Design review of a minibinder against a phage protein

Target, a phage protein: MFGFFRKKARPLDVAQEVQAEFVERVTAAAADFVAALPAELAAQMDFSPASLAGLDAVAERVRRGELALTPMQRVGMATYLYEVARRRHGGQYAVIDNDDPVVLVCGQPGVEVCLGAIGRIERLLDGRKIPMPTRLYAEFDSAIAAGLPKILR

Starting binder: MSKLTKEQKEKIKKAMEKSPKKAAEAVIEIYEEIGPEKDENDEDELEPDMKLPQAIAILLELKKMGYKPDEANRNINRFKLKKQ

In silico complex, binder last:
Amino acid sequence: MFGFFRKKARPLDVAQEVQAEFVERVTAAAADFVAALPAELAAQMDFSPASLAGLDAVAERVRRGELALTPMQRVGMATYLYEVARRRHGGQYAVIDNDDPVVLVCGQPGVEVCLGAIGRIERLLDGRKIPMPTRLYAEFDSAIAAGLPKILR
Amino acid sequence: MSKLTKEQKEKIKKAMEKSPKKAAEAVIEIYEEIGPEKDENDEDELEPDMKLPQAIAILLELKKMGYKPDEANRNINRFKLKKQ
Repeated sequence: MFGFFRKKARPLDVAQEVQAEFVERVTAAAADFVAALPAELAAQMDFSPASLAGLDAVAERVRRGELALTPMQRVGMATYLYEVARRRHGGQYAVIDNDDPVVLVCGQPGVEVCLGAIGRIERLLDGRKIPMPTRLYAEFDSAIAAGLPKILR
Repeated sequence: MSKLTKEQKEKIKKAMEKSPKKAAEAVIEIYEEIGPEKDENDEDELEPDMKLPQAIAILLELKKMGYKPDEANRNINRFKLKKQ
């Protein structure tokens, strides 16, 4: 499990300017996703934890065939969840070679909590019976508060 | 500096206008032309000016096709591949 943070992809080995640039790219993807939503959903998407109810609503409409997202917008949905989490808890992005090309790593060394939202959102939108984005965030939030190392995807 | 020519980068970008799947197919075709020994230039290579969601969407399609990024890949816009 903790082989997840291999030397080459560990966030602690990444220069600070690379992280800041990467955060800008993640934020831009999330903003583009919000801009593509119907106005009534977009209006609540302010990057707060409370706004994640909007992601649950998006997921419900996509699964019912009432809203279509392009592949890029699906990624943007995951980056929105990442930015809500990062703005709440801080953390660093890491690039890895598993089902989540980008993950968010929060917490202190030895008690890091890793969030993998890209694969989770893809599976959710593809119809898998798995918990909604608000549940994933609540587990992430709880794991950080408890100081329990965990990988959530 | 880069193993990808300007034309190869444009080919990927044009394929992306159709779909991430088409872009992934173009990536595979190009990398089959390059061959494995020409991967020595894969560090810090400049890719097309892709937005992050485009790059990730291509990577997800490549994974569906049975390819994965090289474990040493630190640049999300670079598609060094291994077939699994």

All structures and binding outcomes here are computer predictions, not measurements.

Round 1. K51->E + L52->A + P53->E was predicted to impair binding severely. In the parent, binder K51 formed a salt bridge with target D32, L52 lay against target F22, R25 and V26, and P53 against target A29, M72 and V75. The variant had no reliable pose. Charge repulsion and lost hydrophobic packing could both have contributed.

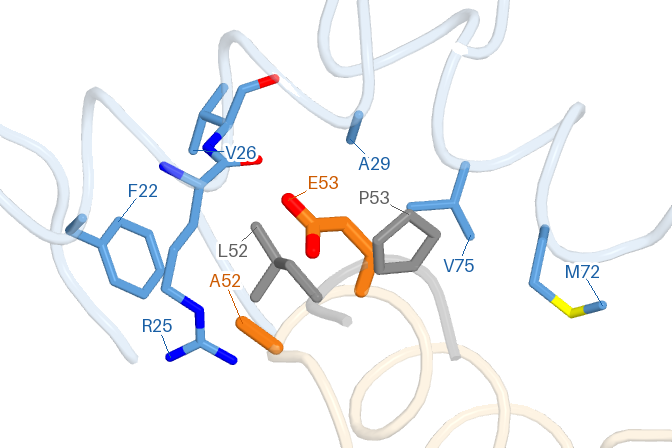
P53->E and L52->A on the parent's pose near target F22, V26, M72 and V75, with old side chains gray, new ones orange and target residues blue. These views use one predicted model apiece and draw its polar contacts as dashes; the discussion ignores those that don't recur across predictions.

Round 2. For L52->G + P53->S + Q54->M, estimated affinity was far below the parent's. No convincing placement emerged. Glycine and serine offer little to the nonpolar surface that L52 and P53 had covered, though replacing Q54, which touched target M72, may also have mattered.

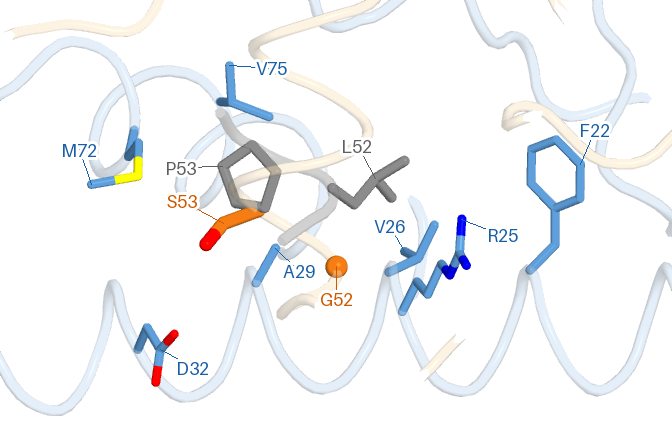
P53->S and L52->G near target F22, R25, V26, A29, M72 and V75.

Round 3. With L60->M + E71->L + I76->D, the modelled grip was much looser. The pose shifted. M60 still met target P101 and I118, L71 touched target V95, and binder K64 paired with target E122. However, D76 lost the isoleucine's contacts with target V95 and V102, making a charge at this hydrophobic patch the likeliest cause.

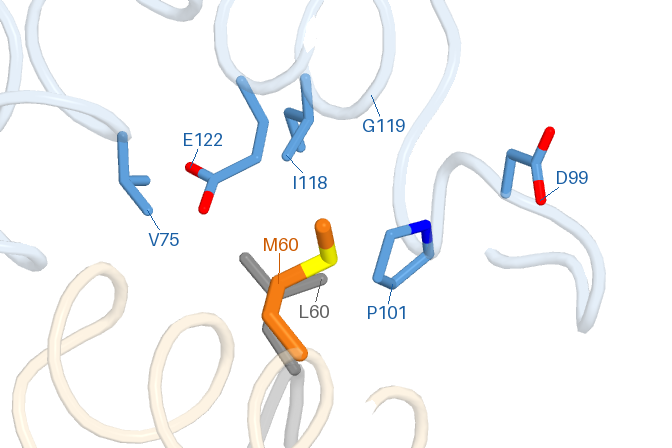
L60->M near target P101, I118 and E122.

Round 4. P69->N was predicted to give a much weaker binder. The proline, in the binder's second strand, had only grazed target D97. The asparagine made no lasting contact and the binder docked differently. So small a lost contact hardly explained the drop; local backbone shape may have changed.

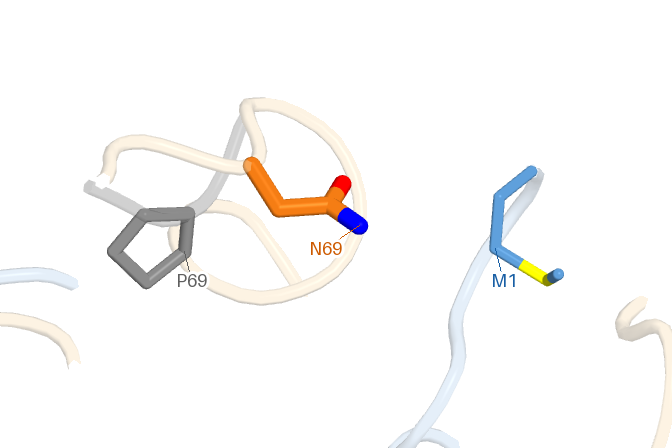
P69->N near target M1, with the parent laid onto the new pose.

Round 5. The computed affinity of L52->P + E71->A + I76->R fell far short of the parent's. The binding mode became uncertain. Removing the acidic E71 from beside target D97 seemed harmless, but the variant also replaced two hydrophobic contact residues, one with proline and one with a charge.

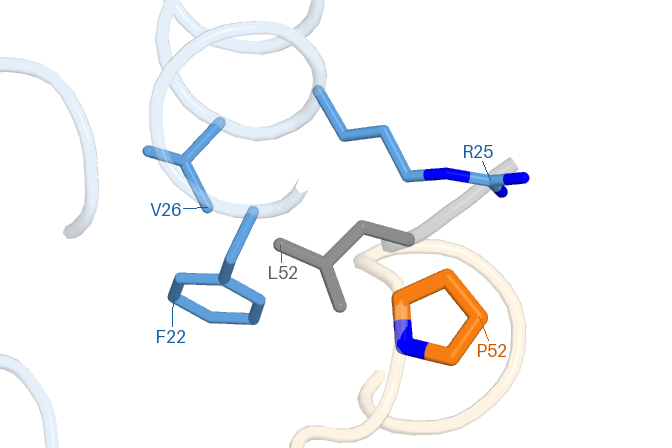
L52->P near target F22, R25 and V26.

Round 6. D44->V plainly loosened the predicted grip. Neither side chain at this position in the binder's first strand held a steady target contact. Binder M50 gained a backbone hydrogen bond to target R25, which did not explain the decline.

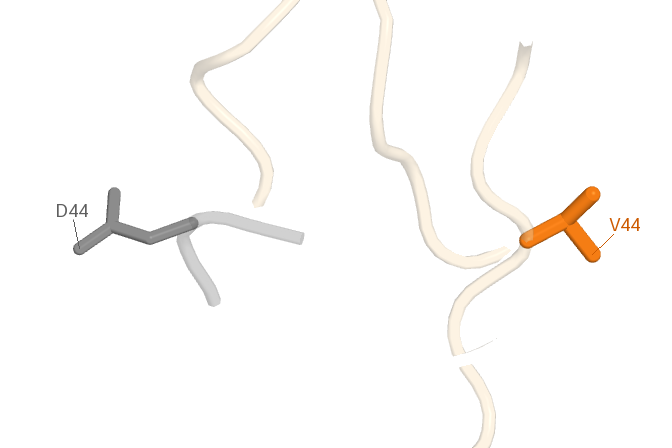
D44->V, with the parent laid onto the new pose and no target residue close enough to draw.

Round 7. The prediction for K51->F was a greatly impaired binder. This loop position traded its salt bridge with target D32 for packing against target A28, A29 and D32. An aromatic ring was probably a poor match for that acidic edge of the site.

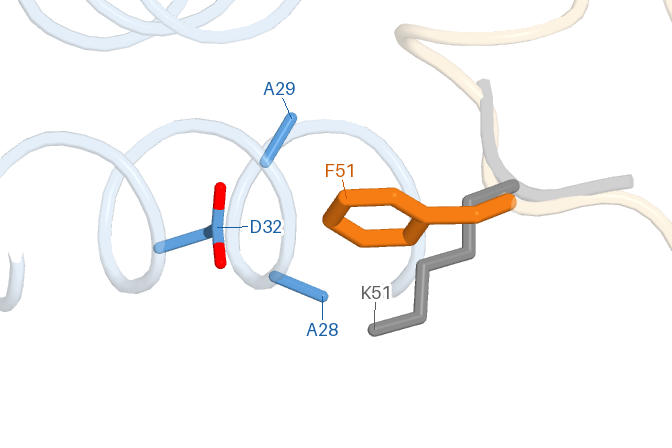
K51->F near target A28, A29 and D32.

Round 8. P20->R + P53->R + I76->L had a far lower estimated affinity than the parent. No dependable pose was found. P20 had rested on target P71, and P53 on target A29, M72 and V75. Long, charged arginines seemed less suited to those nonpolar contacts than the mild change at 76 did to its own.

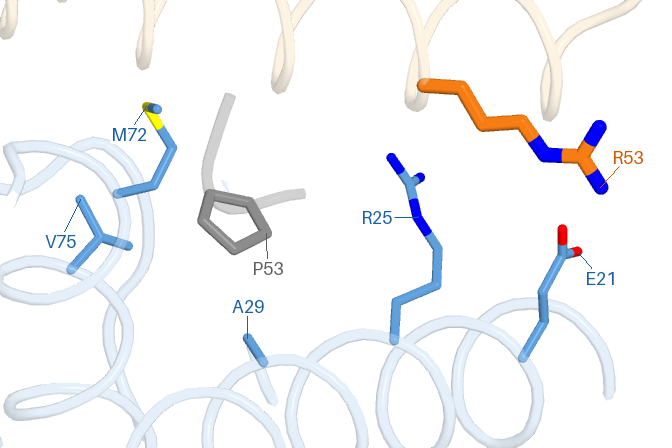
P53->R on the parent's pose near target A29, M72 and V75.

Round 9. Q54->R + P69->A + E71->K tightened the modelled grip, and the variant became the parent. R54 kept the contact with target M72. A69 packed against target N98 and made a backbone hydrogen bond to it. K71 removed the like-charge clash with target D97, lay against target V95 and I96, and bonded backbone to backbone with I96. A better fit to this acidic target loop was the probable gain, although no substitution was tested alone.

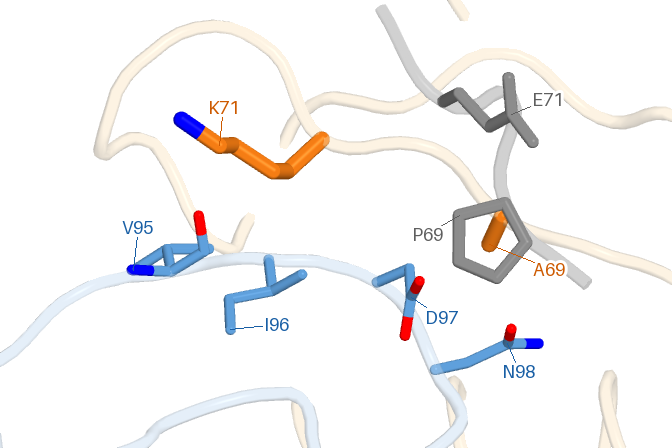
E71->K and P69->A near target V95, I96, D97 and N98, with the parent laid onto the new pose.

Round 10. A69->V was predicted to weaken binding sharply. Valine still touched target N98 but lost the backbone hydrogen bond, and neighbouring binder K68 lost its salt bridges with target D97 and D99. The branched side chain probably kept the strand from settling against the loop.

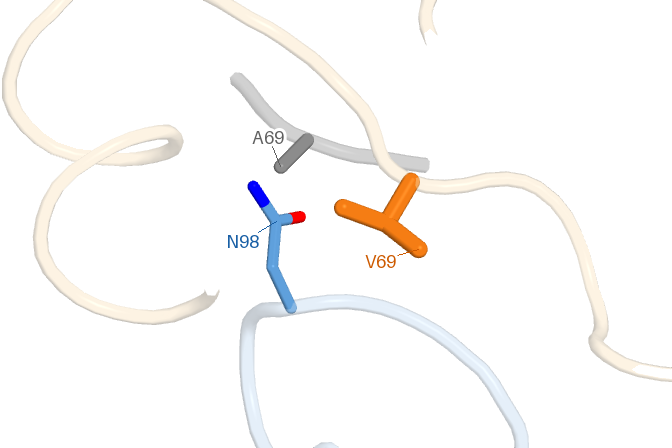
A69->V beside target N98.

Round 11. For K51->E + A69->E + K71->R, computed affinity was far below the parent's. The model could not place the variant reliably. K51 had only brushed target D32 in this parent, whereas A69 and K71 had bonded to the target loop. New glutamates near target D32 and D97 may have been repelled, and E69 may also have been too large.

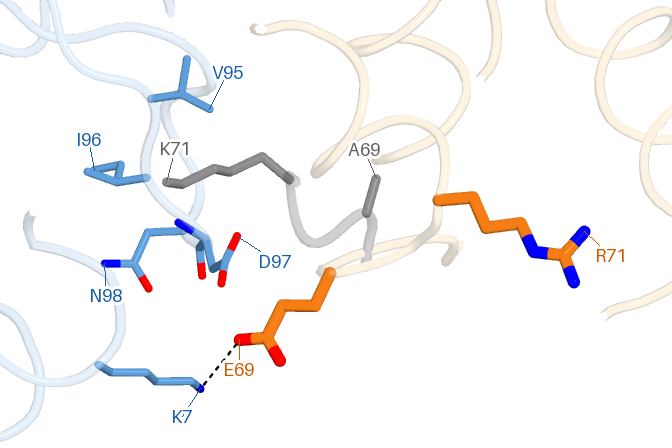
A69->E and K71->R near target V95, I96, D97 and N98.

Round 12. I76->G left the predicted grip much looser. The isoleucine had covered target V95 and P101, and without it no trustworthy pose remained. This single substitution suggested that the binder's loop needed a hydrophobic anchor here, although glycine's flexibility may have added to the loss.

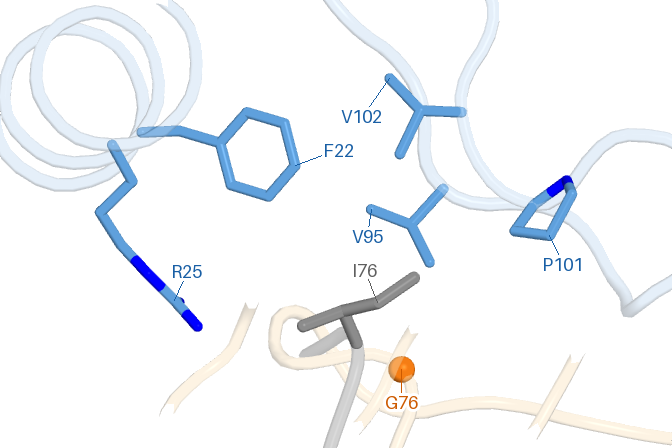
I76->G on the parent's pose near target F22, V95, P101 and V102.

Round 13. L60->I + K68->S + I76->Q was a far poorer binder by prediction. Its placement was unresolved. L60 had packed against target P101, I118 and E122, and K68 had paired with target D97 and D99. Losing that positive charge and making position 76 polar were both plausible causes.

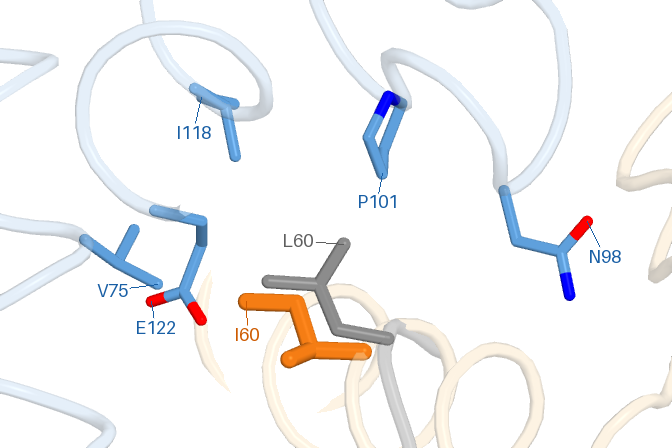
L60->I on the parent's pose near target P101, I118 and E122.

Round 14. D44->V raised the estimated affinity above the parent's and was carried forward. Position 44 again had no steady target contact. Binder K71 gained a hydrogen bond to the backbone of target I96, while other contacts lapsed, including the salt bridge from binder K68 to target D99. The contacts did not explain the reversal from round 6; the effect apparently depended on the surrounding sequence.

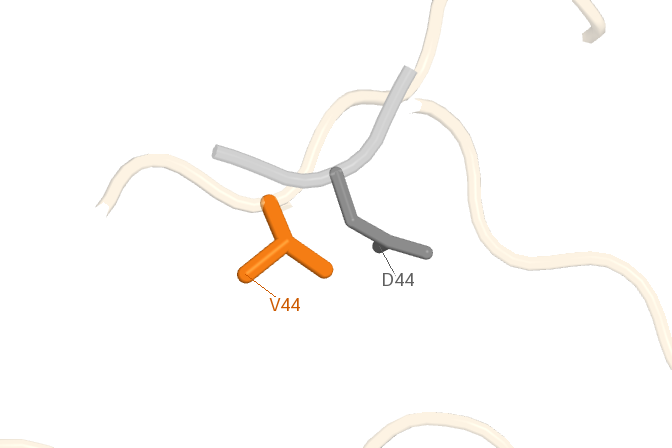
D44->V, with no target residue close enough to draw.

Round 15. With I34->L + R54->Q + A72->L, the modelled grip was tighter, giving a new parent. Position 34 stayed clear of the target, and the restored Q54 only skimmed target M72. L72 lay across target V95, I96, D97 and P101, where alanine had made no lasting contact. Binder L59 regained a backbone hydrogen bond to target N98, while binder K51 lost its salt bridge. The added leucine packing was the likeliest benefit, but it was not isolated.

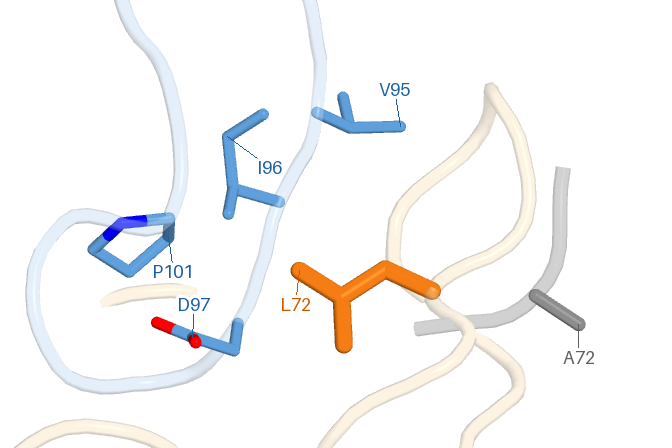
A72->L near target V95, I96, D97 and P101, with the parent laid onto the new pose.

Round 16. L62->V + D70->I + I76->L was predicted to bind about as well as the parent, which was retained. V62 grazed target N98 as leucine had, and I70 lost the aspartate's faint contacts with target I96 and D97. L76 kept target V95 but not F22, and binder K51 regained its salt bridge with target D32. Leucine therefore seemed tolerable at 76.

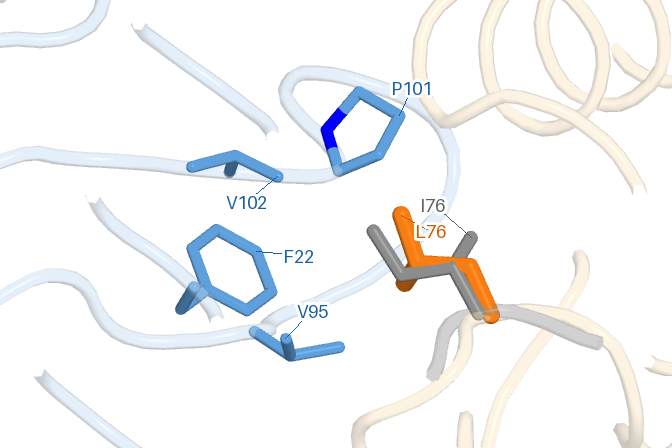
I76->L near target F22, V95, P101 and V102.

The best design came from round 15. It carried I34->L + D44->V + P69->A + E71->K + A72->L, and had a confidently modelled interface and far stronger predicted binding than the start.

Final binder: MSKLTKEQKEKIKKAMEKSPKKAAEAVIEIYEELGPEKDENDEVELEPDMKLPQAIAILLELKKMGYKADKLNRNINRFKLKKQ

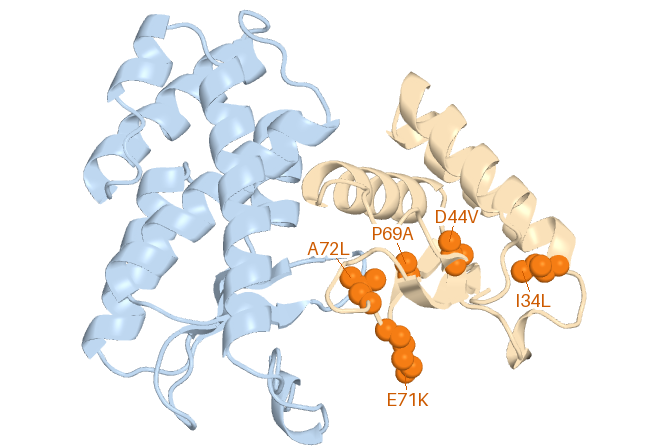
The final complex, with the target pale blue, the binder pale orange and side chains that differ from the start as orange spheres.

The predictions favored keeping the nonpolar face of the binder's third helix: L52 on target F22, R25 and V26, P53 on target A29, M72 and V75, and I56 and L60 on target P101 and I118. They also favored hydrophobic side chains in the binder's later loop, with leucine at 72 over target V95 and P101, and isoleucine or leucine at 76 on target V95.

Along the target's D97, N98 and D99 loop, the favored design offered binder lysines at 63 and 68 for salt bridges, a small alanine at 69 whose backbone could reach N98, and lysine in place of the acid at 71. The predictions argued against asparagine or valine at binder position 69, phenylalanine at 51 and glycine at 76. Less directly, they also argued against small or charged replacements at 52 and 53, polar residues at 76, and new acids facing the target's aspartates.